# Mutations in a nanobody designed against a flavodoxin domain-containing protein

The target was a flavodoxin domain-containing protein from Weissella confusa.

Target sequence: MSAVIIYDTKYGHTATYANWIADELHISKYRLDEIGALDLSTYDTIIFGGPIFNGRIKIANLINSELANLNACEIIFFSVGLHPIDRDYFSSICTQNFDYPAQQRVHFYQLQGAVNPENLNGGIG

Starting nanobody, numbered sequentially: QVQLVESGGGLVQPGRSLRLSCAASGYTISSAAMAWYRQAPGKQRELVASIYGNGNTDYADSVKGRFTISRDNGKNTVYLQMNSLKPEDTAVYYCNVTYRDYWGQGTQVTVSS

This is the structural model for those sequences.
């Protein structure tokens, strides 16, 4: 089983989760600006991560772009927020950012944000 | 193989209009984030306009109100309608799939009296 992580990060919280998942699963991770011409269709599972900022999910643009070209992949999206947000509000944000095919095929998760930065050595707990 | 082919450039007088096209093959653009960039001689390539899968668009301040990006999914093609052209718009215009290394060869737009 092959998997890859593609992530966007604004304040480091998504990168911290991406690092943990990549280390635990022994898989590659790429920032959104690093994917170039990488052939995503070769993976069984693609894990996308990104923050929600002002109701926008920047990495959703890539997911929407790629979905029609990724017919056999399991697709996961996670967001990281400091506060849990209401499930209906999160659903509304996903509806606004992901097109209908993505809404039907992507597995969406909210992860609780990074722990207190003052207590972290090099980033995250 | 992904291929983007730009067309519609040319030499025009200030104040005139052009419509650029970007035809894609080997990649379905129906929900893609697509962008137009331009590069003038001796300058860095700059973002001009973006269109997202949900239909939202963004524009560089220098072109707002004059340029319109749009898409025809049936033709797998993205357009840039350029109105009220100025000499400062002179550049090679490139189409791109956002966050991917898929670029066309460009089409020259020259605005000159």
């Amino acid at each position: 089983m092959s998997a890859v992580i593609i992530y966007d990060t604004k304040y480091g919280h998504t990168a911290t989760y991406a690092n943990w998942i990549a280390d635990e699963l022994h898989i590659s991770k790429y920032r959104l600006d690093e994917i170039g011409a990488l052939d995503l269709s070769t993976y069984d599972t693609i894990i996308f991560g990104g923050p929600i900022f002002n109701g926008r999910i920047k990495i959703a643009n890539l997911i929407n772009s790629e979905l029609a070209n990724l017919n056999a992949c399991e697709i996961i999206f996670f967001s990281v927020g400091l506060h849990p947000i209401d499930r209906d509000y999160f659903s509304s944000i996903c509806t606004q950012n992901f097109d209908y095919p993505a809404q039907q095929r992507v597995h969406f998760y909210q992860l609780q944000g990074a722990v207190n930065p003052e207590n972290l050595n090099g980033g995250i707990g | 193989q992904v291929q983007l082919v730009e067309s519609g450039g040319g030499l025009v007088q200030p104040g005139r209009s052009l419509r650029l096209s970007c035809a894609a093959s080997g990649y379905t653009i129906s929900s893609a984030a697509m962008a137009w960039y331009r590069q003038a001689p001796g300058k860095q390539r700059e973002l001009v306009a973006s269109i997202y899968g949900n239909g939202n668009t963004d524009y560089a301040d220098s072109v707002k109100g004059r340029f319109t990006i749009s898409r025809d999914n049936g033709k797998n093609t993205v357009y840039l309608q350029m109105n009220s052209l100025k000499p400062e718009d002179t550049a090679v215009y490139y189409c791109n799939v956002t966050y991917r290394d898929y670029w066309g060869q460009g089409t020259q737009v020259t605005v000159s009296s």

All structures and outcomes described here were predicted computationally, not measured experimentally.

## Round 1: Y27L + N54L + D58W

In the starting binder, the initial reference, CDR1 residue Y27 packed against target E66 and N69 and hydrogen-bonded to E66 and the S65 backbone. In CDR2, N54 grazed target Q96 and D58 made no lasting contact. After these mutations, the binder showed a predicted loss in affinity, and the reference was kept. No reliable pose emerged. Leucine's inability to make the tyrosine's side-chain hydrogen bonds may have contributed.

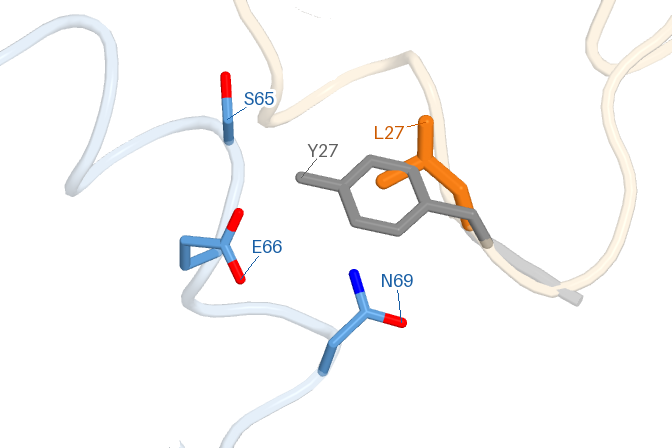
Y27L overlaid on the earlier pose near target S65, E66 and N69, with the old side chain gray, the new one orange and target residues blue. Dashes in these pictures mark polar contacts in a single prediction; the text goes by what most predictions agree on, which may be fewer bonds.

## Round 2: A33G + Y52F + T98M

Binder A33 (CDR1) and Y52 (CDR2) both packed against target N61, and the A33 backbone hydrogen-bonded to target S65. T98 (CDR3) had no persistent contact. The modelled hold on the target became much tighter, making this variant the reference.

G33 kept the backbone bond, F52 left the interface and M98 brushed target S65. Binder S31 traded its hydrogen bond to target D99 for bonds to the backbone of N64, S65 and A68, while binder Y27 and A32 lost contacts with S65. Removing the alanine methyl may have let CDR1 settle against the helix, although no mutation was tested alone.

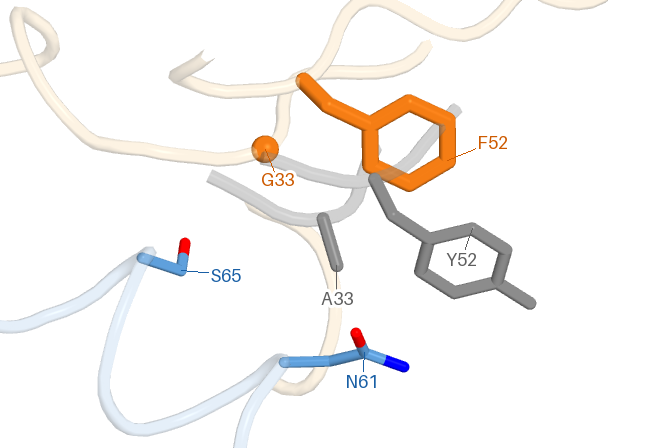
A33G and Y52F with target N61 and S65.

## Round 3: R100W

Binder R100, in CDR3, formed a salt bridge with target E66, packed against I35 and E66, and hydrogen-bonded to the backbone of G36 and L38. According to the prediction, R100W bound far worse than the reference and was discarded. It had no dependable pose, probably because a neutral, rigid indole cannot both pair with a carboxylate and reach several backbone carbonyls.

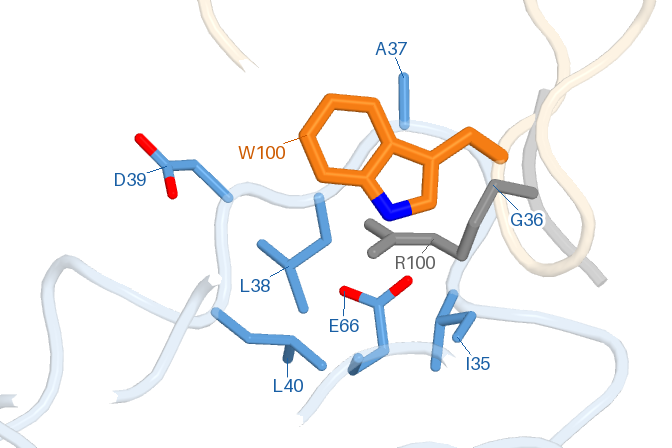
R100W overlaid on the earlier pose near target I35, G36, L38 and E66.

## Round 4: S31T

Binder S31, in CDR1, hydrogen-bonded to the backbone of target N64, S65 and A68. After S31T, the binder showed a predicted gain in affinity and became the reference. T31 kept those bonds and added packing against target L67 and A68, while binder A32 gained a backbone-to-backbone bond with S65. Threonine likely suited this helix because it retains the hydroxyl and adds a methyl for nonpolar contact.

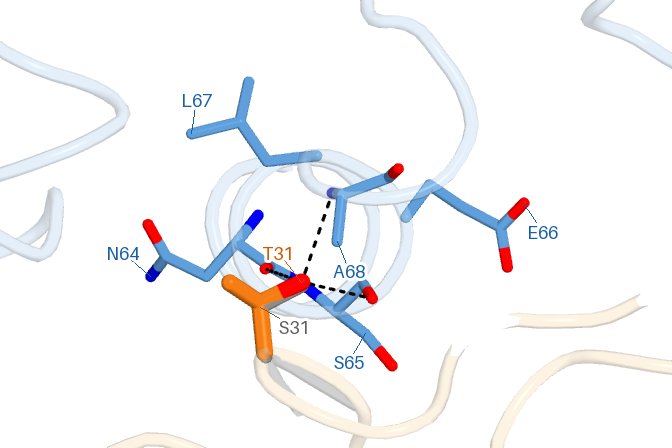
S31T with target N64, S65, L67 and A68.

## Round 5: Y27Q + D101Y

Binder Y27 hydrogen-bonded to target E66 and packed against E66 and N69. D101, in CDR3, lay against target G36, joined to it by a backbone-to-backbone hydrogen bond. The computed hold was much looser, and the reference stood. No credible pose was found. Removing the ring at 27 or crowding the target loop with a ring at 101 could each have been responsible.

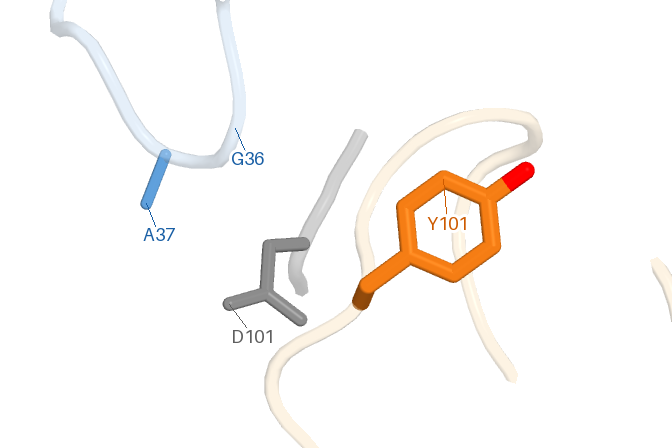
D101Y overlaid on the earlier pose near target G36 and A37.

## Round 6: D101Q

Here binder D101, the partner of target G36, was mutated alone. The variant was predicted to bind far worse than the reference and was dropped. Q101 lost both the packing and the bond to G36, and only skimmed target A37. Because that bond used the main chain, the short, acidic aspartate may have helped indirectly by holding CDR3 in shape.

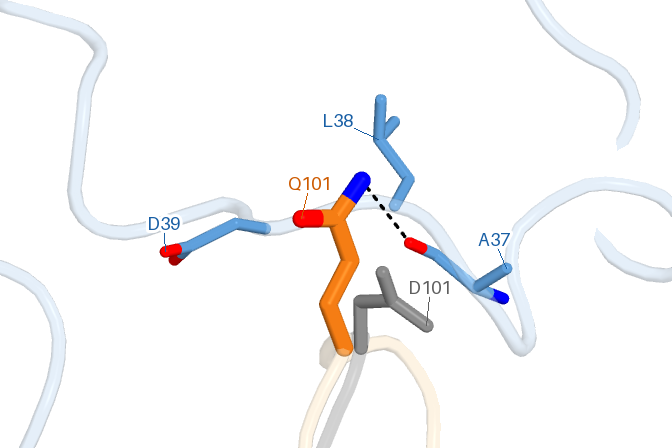
D101Q near target A37, L38 and D39, with the old binder overlaid on the new pose.

## Round 7: Y99L + Y102R

In CDR3, binder Y99 packed against target N61, L62 and S65, while Y102 packed against A37 and hydrogen-bonded to its backbone. These mutations brought a large predicted loss in affinity and were not kept.

The pose shifted. L99 packed against target I35, L40, L62 and E66 and formed a backbone bond with L40, whereas R102 had no stable contact. Binder Y37 and N96 gained hydrogen bonds to target G36, and binder R100 a backbone bond to L38. However, binder Y27 and T28 lost their packing on target E66, N69 and A68. The new contacts apparently did not make up for displacing CDR1.

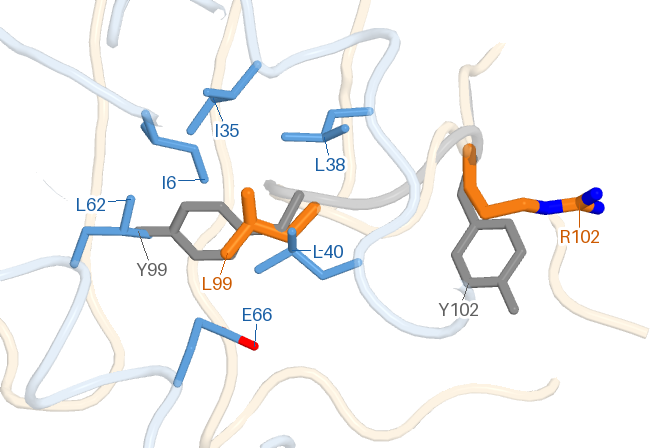
Y99L and Y102R near target I35, L40, L62 and E66, with the old binder overlaid on the new pose.

## Round 8: Y27S + N54M + M98T

Binder Y27 lay against target E66 and N69, while N54 and M98 only grazed target D99 and S65, respectively. The modelled hold was much looser, leaving the reference unchanged. No pose could be assigned with confidence. Serine has a hydroxyl but lacks tyrosine's reach and packing surface, a plausible cause that could not be separated from the other mutations.

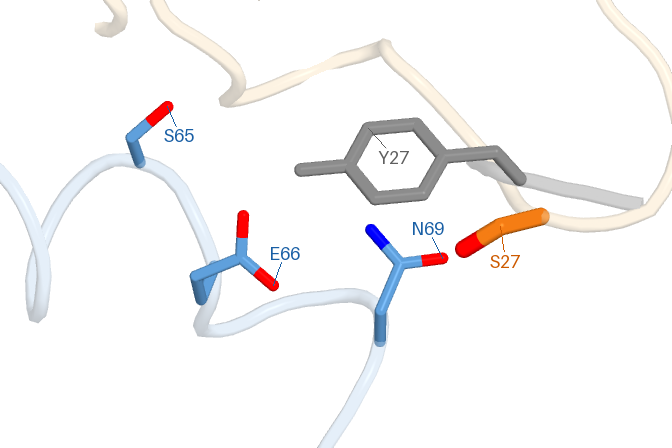
Y27S overlaid on the earlier pose near target S65, E66 and N69.

## Round 9: R100Y

Binder R100 bridged target E66 and the backbone of G36 and L38. According to the prediction, R100Y bound far worse, so arginine was retained. As with tryptophan, no reliable pose resulted, suggesting that aromatic bulk could not replace a positive charge with several hydrogen-bond donors.

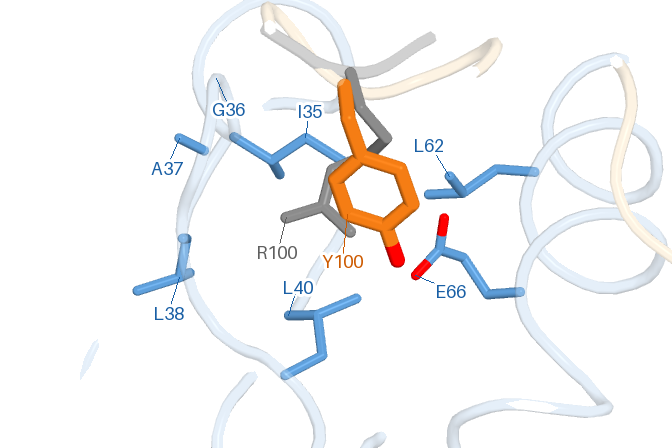
R100Y overlaid on the earlier pose near target I35, G36, L38 and E66.

## Round 10: N54H + Y102N

Binder N54 made marginal contact with target D99, and Y102 packed against and hydrogen-bonded to target A37. The pair produced a large computed loss in affinity and was set aside. The binding pose was uncertain. Small, polar asparagine probably covered A37 poorly, although an effect of H54 could not be excluded.

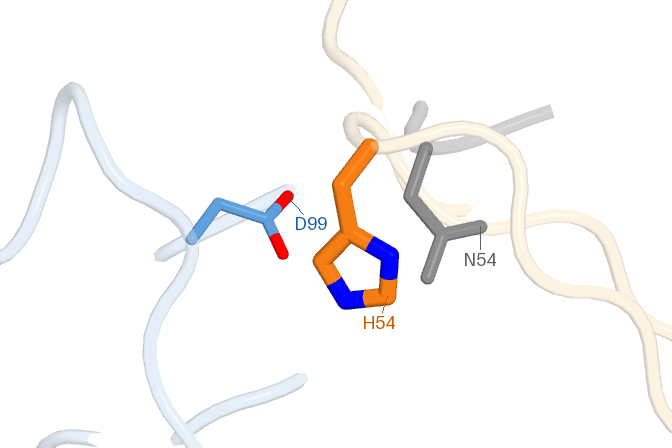
N54H with target D99.

## Round 11: S30G + T31W + D101E

In CDR1, binder S30 brushed target A68, and T31 engaged N64, S65, L67 and A68. Binder D101 lay against target G36. The predicted hold was much looser, and the reference remained. There was no trustworthy pose. Tryptophan lacks threonine's hydroxyl and may have been too large for the site, while glutamate lengthened residue 101, as glutamine had.

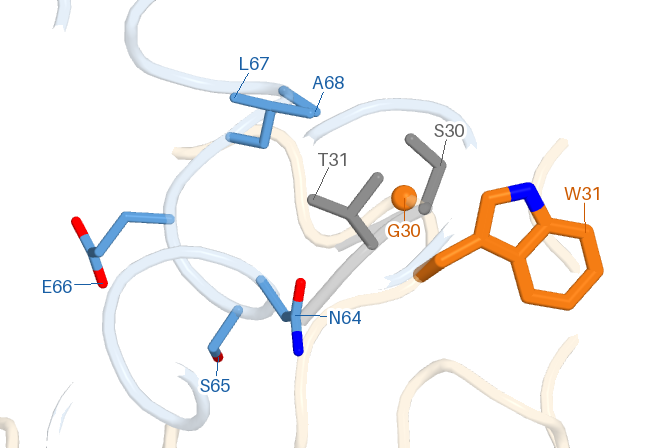
T31W and S30G overlaid on the earlier pose near target N64, S65, L67 and A68.

## Round 12: Y27Q

Binder Y27, which contacted target E66 and N69, was now mutated alone. The variant was predicted to bind far worse than the reference and was rejected. It gave no dependable pose, so this mutation sufficed for a loss like that of round 5. Glutamine can form hydrogen bonds, which suggests that the ring's shape and packing mattered as well.

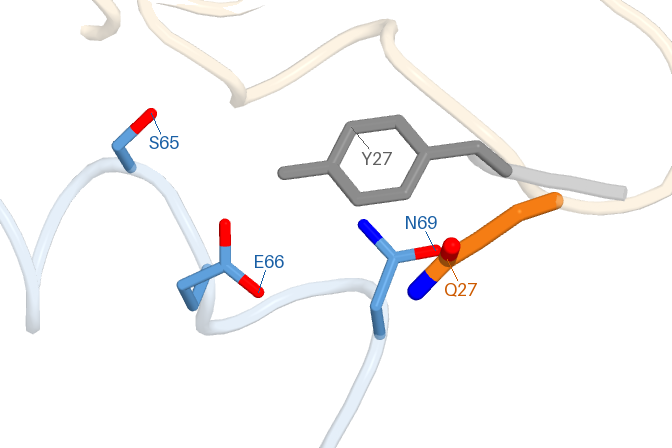
Y27Q overlaid on the earlier pose near target S65, E66 and N69.

## Round 13: T31R + A32S + G33A

Binder T31 bonded to the target helix backbone and packed against L67 and A68, while the main chains of binder A32 and G33 hydrogen-bonded to target S65. After these mutations, predicted affinity fell sharply, and none was carried forward. No convincing pose was obtained. All three enlarged a closely fitted stretch of CDR1, possibly pushing it off the helix.

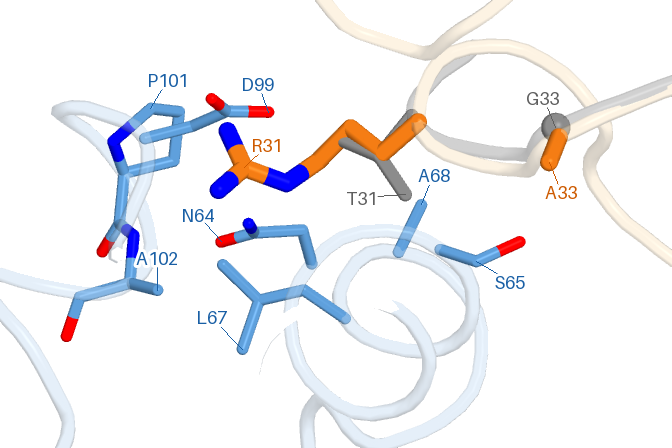
T31R and G33A overlaid on the earlier pose near target N64, S65, A68 and D99.

## Round 14: T31N + G33L + D101Q

Binder T31 and G33 met the target helix around S65, and D101 met target G36. The computed hold was much looser, so the reference was retained. The pose was again unresolved. D101Q had already been damaging alone, so the result said little about the CDR1 mutations.

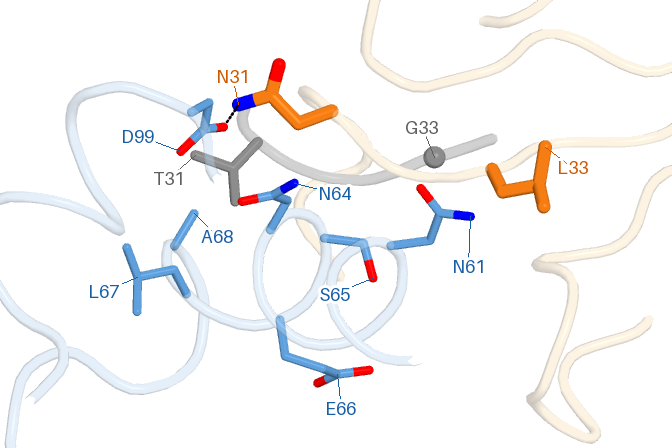
T31N and G33L with target N61, N64, S65 and A68.

## Round 15: Y27H + Y102F

Binder Y27 contacted target E66 and N69, and Y102 packed against target A37 and bonded to its backbone. According to the prediction, this variant bound far worse, and it was not adopted. H27 packed against and hydrogen-bonded to N69 but lost E66. F102 kept only the packing on A37. Binder T31 lost its bonds to target S65 and A68 and its packing on A68, suggesting that the smaller ring at 27 unsettled CDR1.

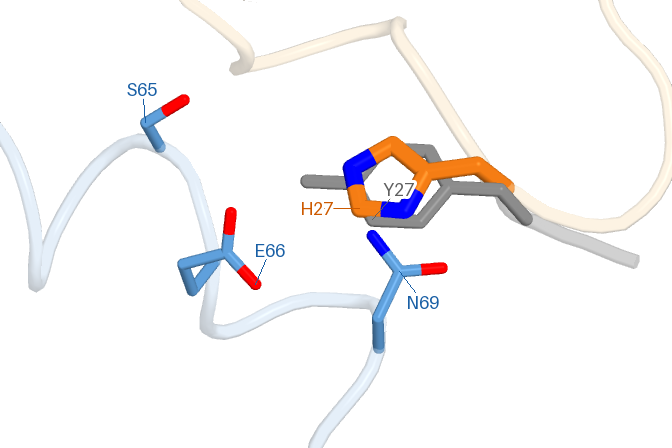
Y27H with target S65, E66 and N69.

## Round 16: T28D + Y102F

Binder T28, in CDR1, packed against target A68 and bonded through its backbone to N69, while Y102 engaged target A37. After these mutations, the binder showed a predicted gain in affinity and became the reference. D28 kept the threonine's contacts, and F102 packed against A37 without the hydrogen bond. These contacts did not explain the gain, and neither mutation could be credited alone. The tolerance of F102 here nevertheless pointed to Y27H as the likelier problem in round 15.

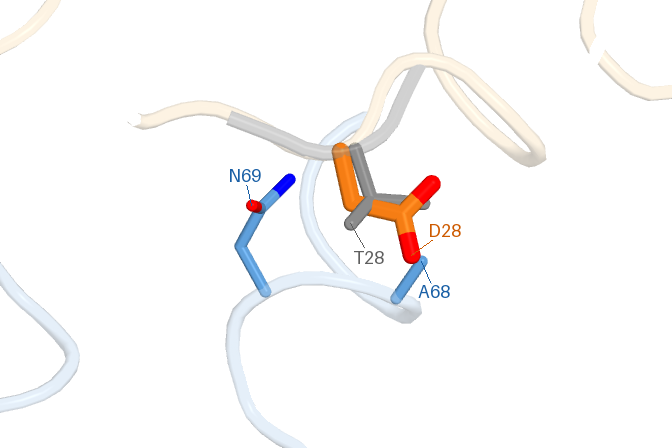
T28D with target A68 and N69.

## Final design and preferences of the target

The best design carried T28D + S31T + A33G + Y52F + T98M + Y102F. It had a confidently modelled interface and was predicted to bind far better than the starting nanobody.

Final sequence: QVQLVESGGGLVQPGRSLRLSCAASGYDISTAGMAWYRQAPGKQRELVASIFGNGNTDYADSVKGRFTISRDNGKNTVYLQMNSLKPEDTAVYYCNVMYRDFWGQGTQVTVSS

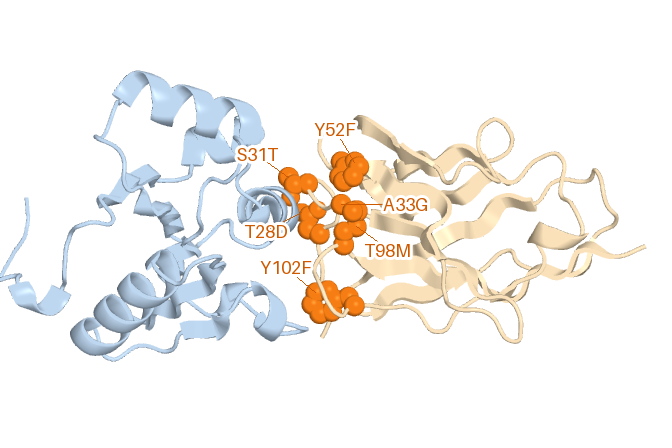
The final complex, with the target pale blue, the binder pale orange and side chains that differ from the start as orange spheres.

The predictions favored a close fit of CDR1 to the target's helical N64–N69 stretch. This meant tyrosine at binder position 27 against target E66 and N69, and threonine at 31 for backbone bonding and packing on L67 and A68. Aspartate at 28 and glycine at 33 were favored only within combinations.

In CDR3, the predictions favored arginine at 100, linking target E66 to the G36–L38 loop, and aspartate at 101 beside G36. Tyrosine at 99 against target N61, L62 and S65, and an aromatic ring at 102 against A37, were supported less directly.

Predicted losses argued against replacing binder Y27, substituting aromatics for R100 or lengthening D101. Evidence from combined mutations also disfavored bulky residues at 31 and 33, and new contacts gained at the cost of moving CDR1 off the helix.